Client: Which surface of the target, a peptidyl-prolyl cis-trans isomerase from Marispirochaeta, does this helical minibinder cover?

Target: MKIAQDTVVFIDYILNDGDGNLLEKSDREENFAYLHGYGQLPTKLEEALEGKEAGARVQVSLSPEEGFGDRDEKQIISVPRDRFPEDEEIVNGLQVEAETDHGHQVFTIIDIQDNTVTLDGNHPYAGVDLDFDVTVAQVRAATEEELDHGHVHTGDHHH

Starting binder: MPTIESLKKRLSILLEVSELNNEFGYRRVFLKILRRLKEKYKGSGFEDIIDEIYELKKKGNIFSKEVRELIEKIIQ

Predicted structure:
């Protein structure tokens, strides 16, 4: 089956930054799955995968504008240290979920002072050049449920 | 010991954020957060539910009614 609108695509990938440093990769025993045609991947990557079949390999480079955007300094906020429970160990680089006046968001802790913690709400890859190396593992038609929900369901609920 | 109410709140926030941010860069972040929640709530009896959410999220861009139902079981 070829990758097209309303297909579920399972990929193996390696993602590096523009300097060749590893950012992330798929697990050896688990593929990353997405629903094709809905913007769940960066547009340039999704376009490169269109019409490919299982076994195909694509390599795609993205600028920040083609990827996850530039860094936005307005996403950096400071909160009182007491917003974090004393029994929770926090360190620079830790990701936390939080509710803000603007909704729910994931932050990275970037500075810890006596009474103040500085949080970075930018996408983890904001401002980063991205090099994708992708192998297509499997392609199947999406189910009606997957299309209705806009998310992939891997089917087996064995536990 | 952290409370059941606090675990539900954190998982509900994580669910909402995950539905809004289901892109590269966030999958591994959410898995790391889930591992940390499991450690913080060790001994609570909810480790298996957190593990099931982890395995569902680990399979890619998946967030579903099943995850919401698992979170509801934590309440009572």
């Amino acid at each position: 089956m070829k990758i097209a609108q309303d297909t579920v695509v399972f990929i193996d990938y390696i993602l590096n930054d523009g300097d060749g440093n590893l950012l992330e990769k798929s697990d050896r025993e688990e593929n990353f799955a997405y629903l094709h045609g809905y913007g769940q991947l960066p547009t340039k990557l999704e376009e490169a995968l269109e019409g490919k079949e299982a076994g195909a390999r694509v390599q795609v480079s993205l600028s920040p504008e083609e990827g996850f955007g530039d860094r936005d300094e307005k996403q950096i906020i400071s909160v009182p240290r007491d917003r974090f429970p004393e029994d929770e160990e926090i360190v620079n680089g830790l990701q936390v979920e939080a509710e803000t006046d603007h909704g729910h968001q994931v932050f990275t802790i970037i500075d810890i002072q006596d009474n103040t913690v500085t949080l970075d709400g930018n996408h983890p890859y904001a401002g980063v050049d991205l090099d994708f190396d992708v192998t297509v593992a499997q392609v199947r038609a999406a189910t009606e449920e997957e299309l209705d929900h806009g998310h992939v369901h891997t089917g087996d609920h064995h536990h | 010991m952290p409370t059941i109410e606090s675990l539900k709140k954190r998982l509900s926030i994580l669910l909402e954020v995950s539905e809004l941010n289901n892109e590269f860069g966030y999958r591994r972040v959410f898995l790391k957060i889930l591992r940390r929640l499991k450690e913080k709530y060790k001994g609570s009896g909810f480790e298996d539910i957190i593990d099931e959410i982890y395995e569902l999220k680990k399979k890619g861009n998946i967030f579903s009614k099943e995850v919401r139902e698992l979170i509801e079981k934590i309440i009572q």

Consultant: It lies across several strands and their acidic neighboring loops, reaching into a hydrophobic pocket. All structures here are computed, and each binding change is a model's prediction, not a measurement. The best design so far is the incumbent, and each mutant is built on it and compared with it.

Client: Take binder swaps Ile13 to Val and Glu16 to Val, in helix 1.

Consultant: Computed binding goes up, making this the incumbent. The pose shifts: position 13 moves from target Glu97, Ala98 and His104 to Gln95, Val96 and Glu97. Val16 gives up a hydrogen bond to target His104 but packs against it, Glu97 and Val106. Compact side chains may seat the helix better on these strands.

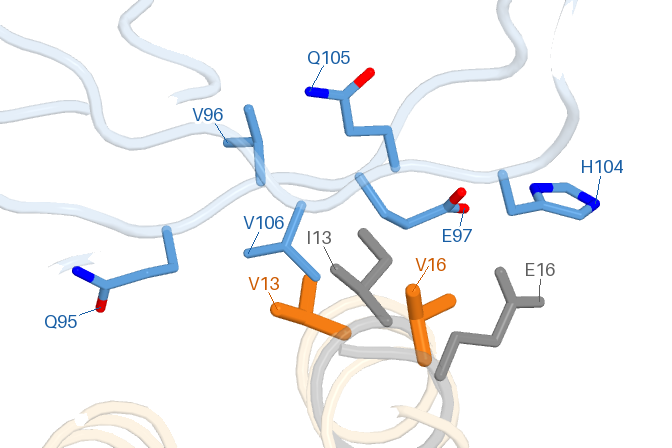
Ile13 to Val and Glu16 to Val near target Glu97 and His104, with the old binder overlaid on the new pose, old side chains gray, new orange and target residues blue. Only one of the repeated predictions is pictured each time, with dashes for its possible hydrogen bonds; the discussion ignores those that don't recur across predictions.

Client: What about Phe24 to Met and Lys32 to Pro?

Consultant: The pair is predicted to impair binding. Loop residue Phe24 fills the target pocket; Met keeps Tyr13, Phe32, Leu41 and Phe132 there but loses Pro42, Phe68 and Tyr125. Pro32 drops a hydrogen bond to target Gly93's backbone and may distort helix 2. Either could be responsible.

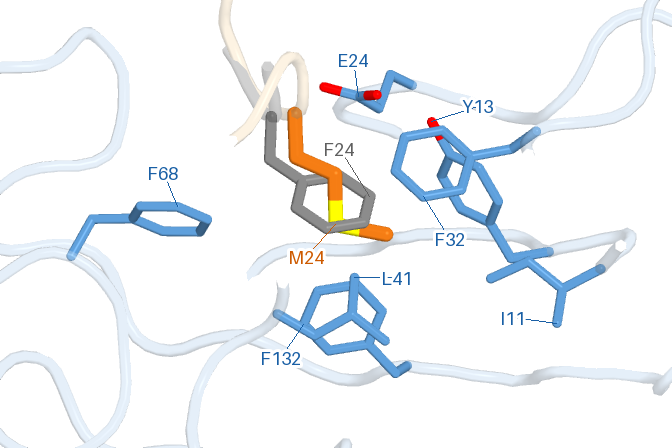
Phe24 to Met among target Tyr13, Phe32 and Phe132.

Client: Arg10 to Leu with Lys59 to His?

Consultant: Computed binding goes down. In helix 1, Arg10 rests against target Leu94, whereas Leu finds no stable partner. His59 preserves the backbone hydrogen bond to target Thr154, so position 10 is the likelier cause.

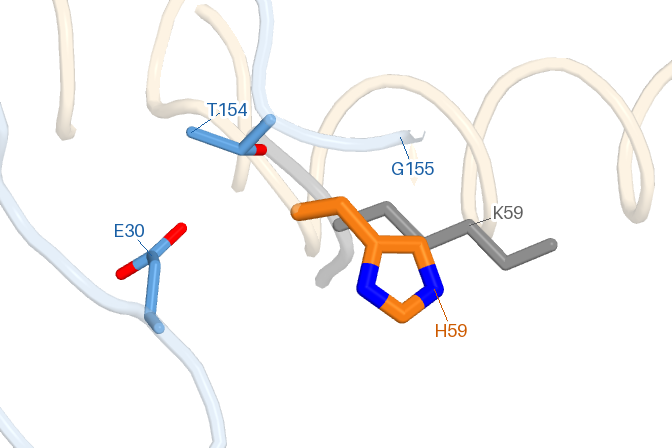
Lys59 to His near target Thr154.

Client: Lys9 to Arg, Arg10 to Gln and Ser44 to Thr?

Consultant: These are predicted to improve binding, and all carry forward. Lys9 pairs with target Glu88; Arg's broader charged group also reaches Asp87 and packs on Pro85. Gln10 trades target Leu94 for a hydrogen bond to Gln95's backbone, while binder Ser6 and Ser12 gain hydrogen bonds too. Position 44 stays off the interface, so helix 1 probably explains the gain.

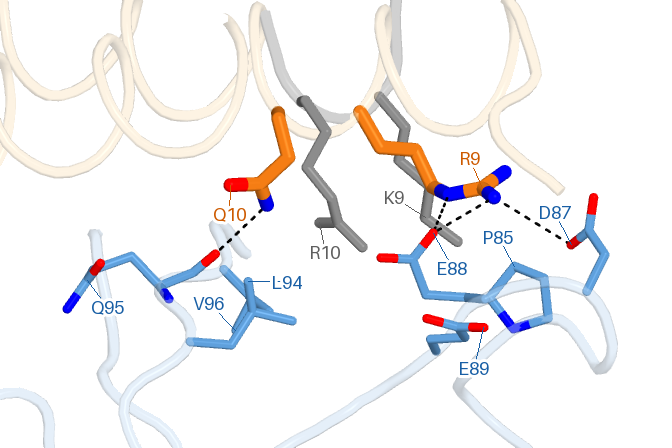
Lys9 to Arg and Arg10 to Gln near target Asp87, Glu88 and Gln95.

Client: Arg9 to Gln, Leu20 to Arg and Lys59 to Gln?

Consultant: They are predicted to be harmless, without displacing the incumbent. Gln9 loses both salt bridges, so those appear dispensable in this combination. Position 20 has no lasting contact either way, and position 59 only grazes the target's tail.

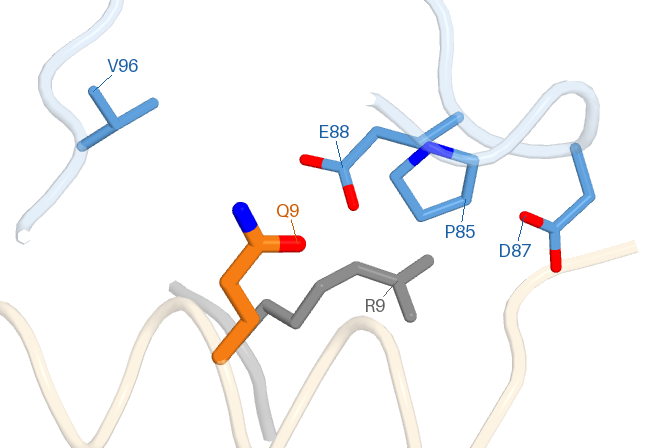
Arg9 to Gln near target Pro85 and Glu88.

Client: In the loops, Asn21 to Pro, Glu23 to Gln and Asn61 to Gly?

Consultant: Computed binding holds about level, so the incumbent stays. Position 23 leaves target Phe32 and just brushes Gln40. The other two have little contact to lose.

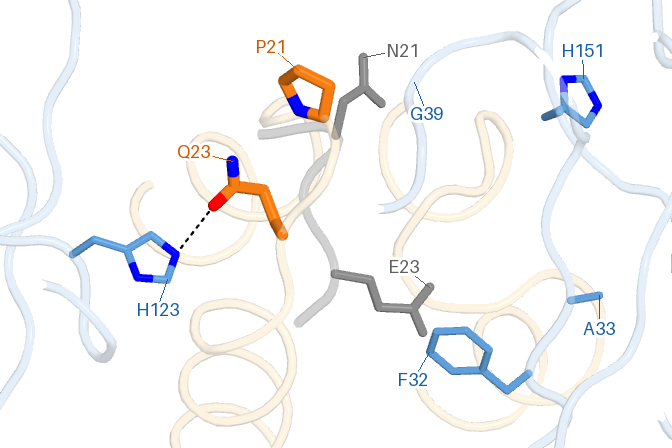
Glu23 to Gln and Asn21 to Pro near target Phe32 and Gly39.

Client: Suppose we revert Arg9 to Lys and Val13 to Ile.

Consultant: That is predicted to be harmful. Lys9 keeps only target Glu88, Ile13 loses target Val106, and hydrogen bonds from binder Ser6, Gln10 and Ser12 disappear. Since an earlier mutant tolerates Gln9, the bulkier Ile may be unseating the helix.

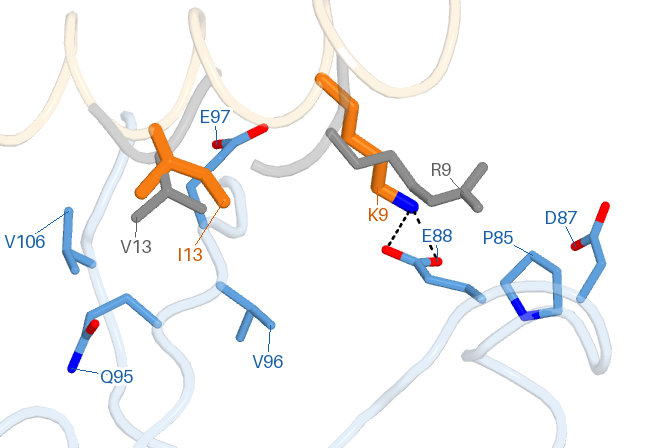
Val13 to Ile and Arg9 to Lys near target Glu88 and Val106.

Client: Lys32 to Arg and Lys57 to Tyr?

Consultant: Predicted binding hardly moves, and neither is kept. Tyr57, in helix 3, forfeits a salt bridge to target Asp27, suggesting that link matters little. Position 32 only skims target Gln95 with either side chain.

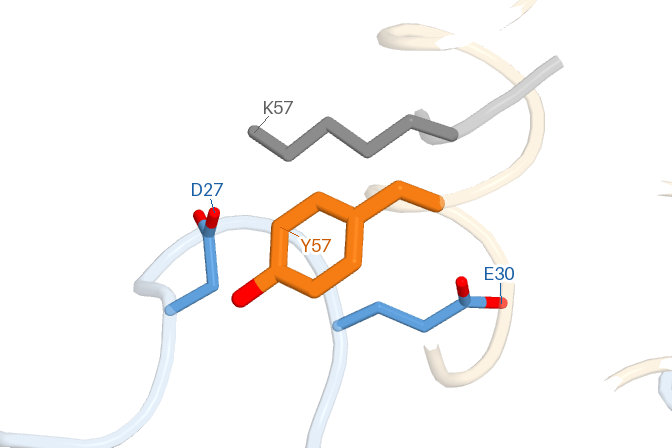
Lys57 to Tyr near target Asp27 and Glu30.

Client: Val16 to Ile and Lys57 to Leu?

Consultant: Computed binding goes down sharply, and no reliable pose emerges. Val16 sits against target Glu97, His104, Gln105 and Val106, where extra bulk might interfere. Lys57's salt bridge already looks expendable, but without a pose the cause remains uncertain.

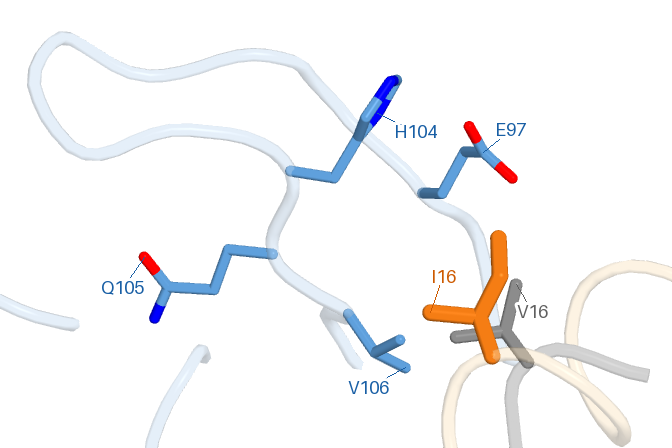
Val16 to Ile near target His104 and Val106.

Client: And Val16 to Ile with Arg9 to His?

Consultant: This combination is predicted to impair binding. Ile16 keeps its target neighbors except Gln105, His9 loses the acidic loop, and binder Ser6 and Ser12 shed their hydrogen bonds. Both Ile16 mutants fare worse, hinting at a size limit, though neither isolates it.

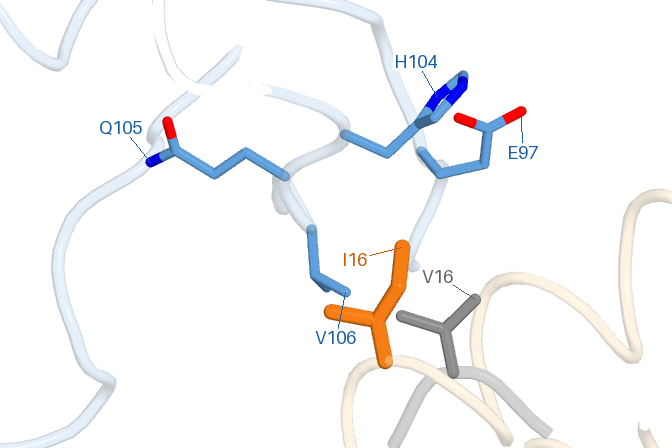
Val16 to Ile near target Glu97 and Gln105.

Client: Arg27 to Met and Gly60 to Tyr?

Consultant: Down goes the computed binding. Met27, in helix 2, cannot replace the salt bridge to target Glu30. Tyr60 gains packing on target Gly155, but may strain a loop suited to glycine.

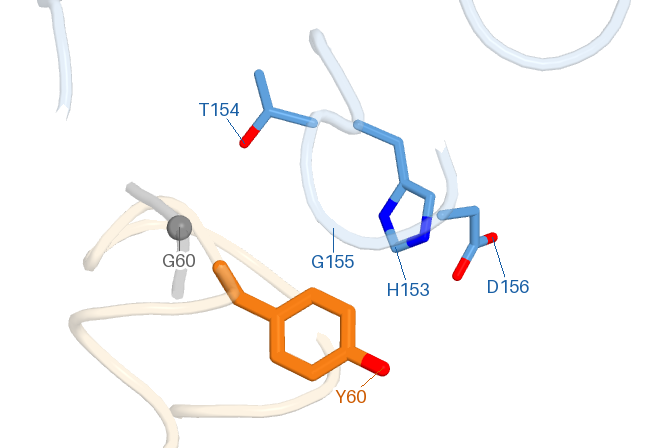
Gly60 to Tyr beside target Thr154 and Gly155.

Client: Asn22 to His, Phe24 to Lys and Ile33 to Tyr?

Consultant: They are predicted to be very harmful, leaving no trustworthy pose. In the incumbent, Asn22 contacts target Phe68 and His123, Ile33 meets Gln95, and Phe24 occupies the pocket. Burying lysine's charge there is a plausible cause, though the other swaps could contribute.

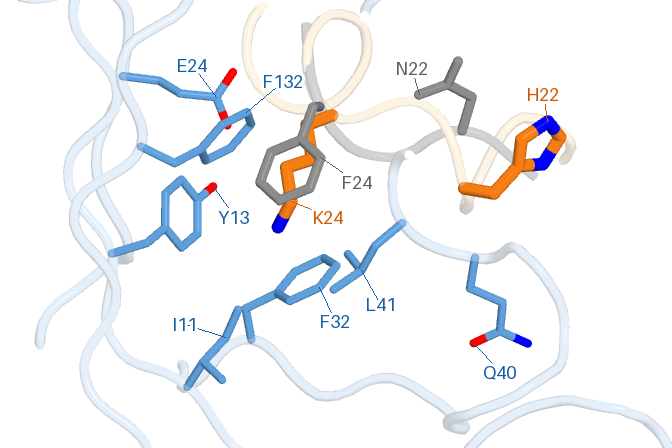
Phe24 to Lys and Asn22 to His near target Tyr13, Gln40 and Phe132.

Client: Lys57 to Glu and Lys59 to Leu?

Consultant: Computed binding is essentially unchanged; the incumbent remains. Position 57 loses its bridge to target Asp27, which binder Arg27 picks up, perhaps compensating. Leu59 makes only glancing contact with target Glu29 and Glu30.

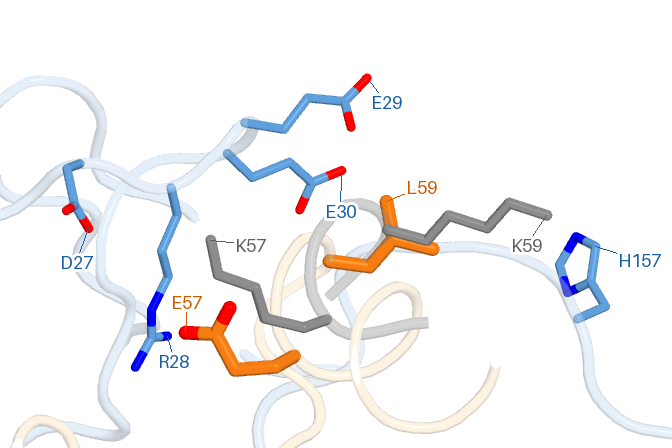
Lys59 to Leu and Lys57 to Glu near target Asp27 and Glu30.

Client: Glu23 to Arg and Tyr26 to Trp?

Consultant: The pair is predicted to be helpful and becomes the incumbent. At the start of helix 2, Trp26 retains target His123 and Pro124 and adds Val106, plausibly because its larger ring spans more nonpolar surface. Arg23 leaves target Phe32 and scarcely reaches His151, though its charge may suit this acidic target.

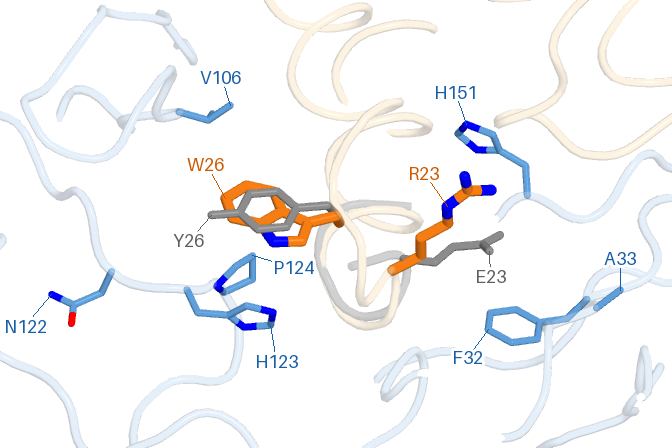
Tyr26 to Trp and Glu23 to Arg near target Val106, Pro124 and His151.

Client: Val17 to Ile and Arg28 to Pro?

Consultant: Computed binding goes up, and both are kept. Position 28 exchanges a hydrogen bond to target Leu23's backbone for packing on target Glu24. Proline often suits a helix's first turn and may steady this one. Position 17 only grazes target Val106, before and after.

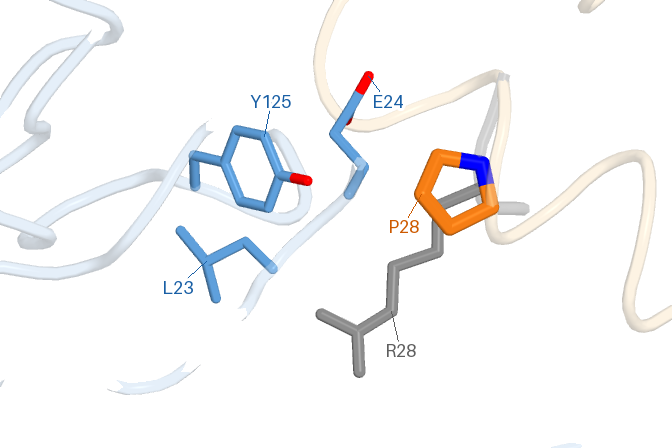
Arg28 to Pro near target Leu23 and Glu24.

Client: Gln10 to Met and Ser12 to Phe?

Consultant: These are predicted to impair binding. Met10 leans on target Leu94 but loses the hydrogen bond to Gln95's backbone. Phe12 adds target His104 to its Glu97 contact, while binder Val16 loses Glu97. The missing bond or crowding could explain it.

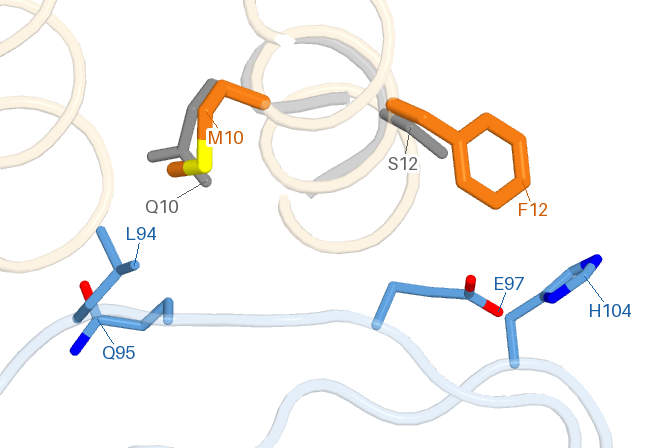
Gln10 to Met and Ser12 to Phe near target Gln95 and Glu97.

Client: Ser12 to Arg and Asn22 to Ser?

Consultant: They are predicted to be harmless but are not adopted. Arg12 packs against target Glu97 as Ser does, so length alone seems acceptable there. The smaller Ser22 loosens contact with target Gln40 and Phe68 at no evident cost.

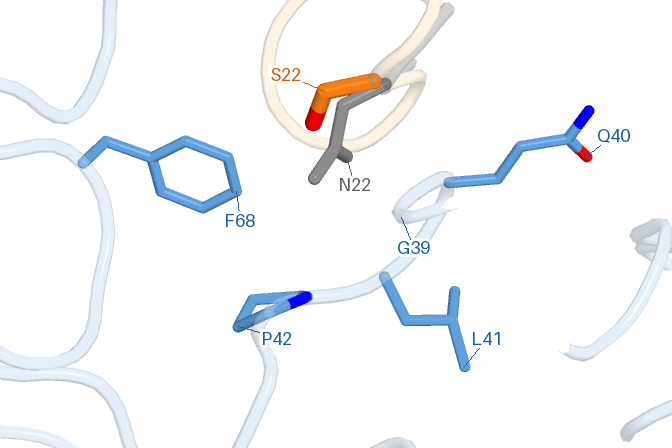
Asn22 to Ser near target Gln40 and Phe68.

Client: Arg27 to Lys and Val29 to Ile?

Consultant: The incumbent stands, with computed binding about equal. Lys27 moves the salt bridge from target Glu30 to Asp27, so either partner may serve. Ile29 adds target Pro124 alongside Gln95, while binder Phe24 loses target Pro42.

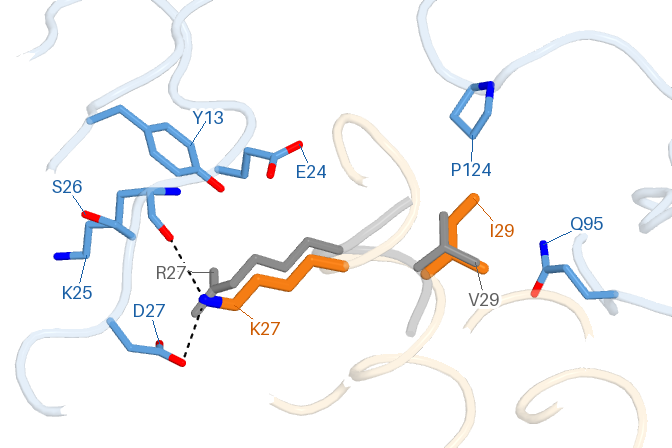
Arg27 to Lys and Val29 to Ile near target Asp27 and Pro124.

Client: Ser12 to Gly and Arg27 to Tyr?

Consultant: Predicted binding stays much the same, so neither carries forward. Gly12 nearly lets go of target Glu97. Tyr27 replaces the salt bridge with hydrogen bonds to target Asp27 and Glu30, and binder Arg23 now pairs with Glu30. Polar contact may therefore suffice at position 27.

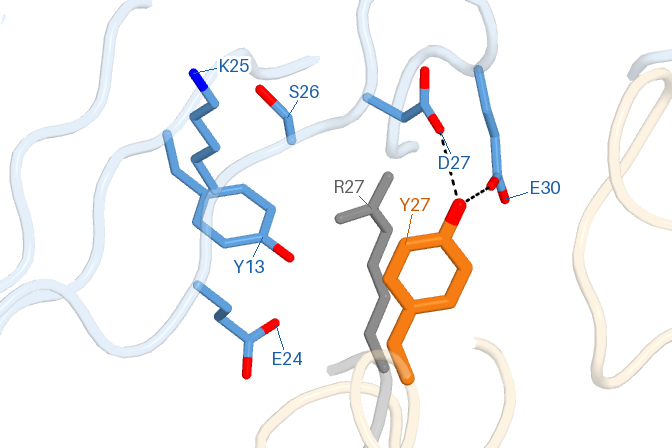
Arg27 to Tyr near target Asp27 and Glu30.

Client: Which design comes out best?

Consultant: The incumbent carrying Arg9, Gln10, Val13, Val16, Ile17, Arg23, Trp26, Pro28 and Thr44. Its computed binding is far above the start's, with a confidently predicted interface.

Final binder: MPTIESLKRQLSVLLVISELNNRFGWRPVFLKILRRLKEKYKGTGFEDIIDEIYELKKKGNIFSKEVRELIEKIIQ

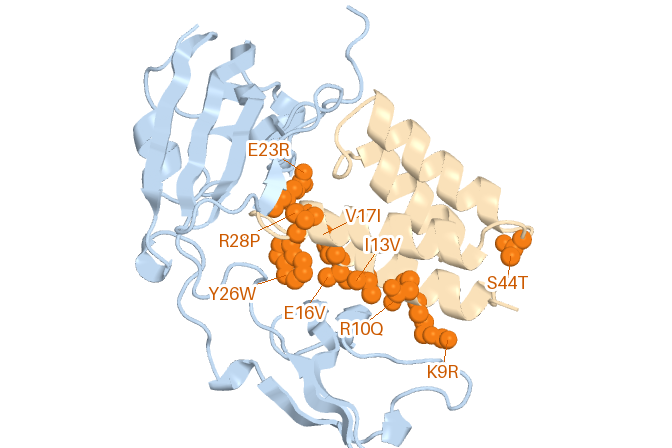
The final complex, target pale blue and binder pale orange, with side chains that differ from the start as orange spheres.

Client: So what does this target want from a binder?

Consultant: The predictions favor aromatic Phe24 in the pocket lined by target Tyr13, Phe32, Leu41 and Phe132, with Trp26 over target Val106, His123 and Pro124. On helix 1, they favor compact valines at 13 and 16 against the strands, Gln10 bonding to target Gln95's backbone, and Arg9 near target Glu88, although Gln9 is tolerated. Binder position 27 suits a charged or hydrogen-bonding group facing target Asp27 and Glu30, and 28 suits proline.

They argue against Met or Lys at 24, Ile at 13 or 16, nonpolar replacements at 10 or 27, and proline within helix 2 at 32. Because the swaps come in groups, each individual preference remains an inference.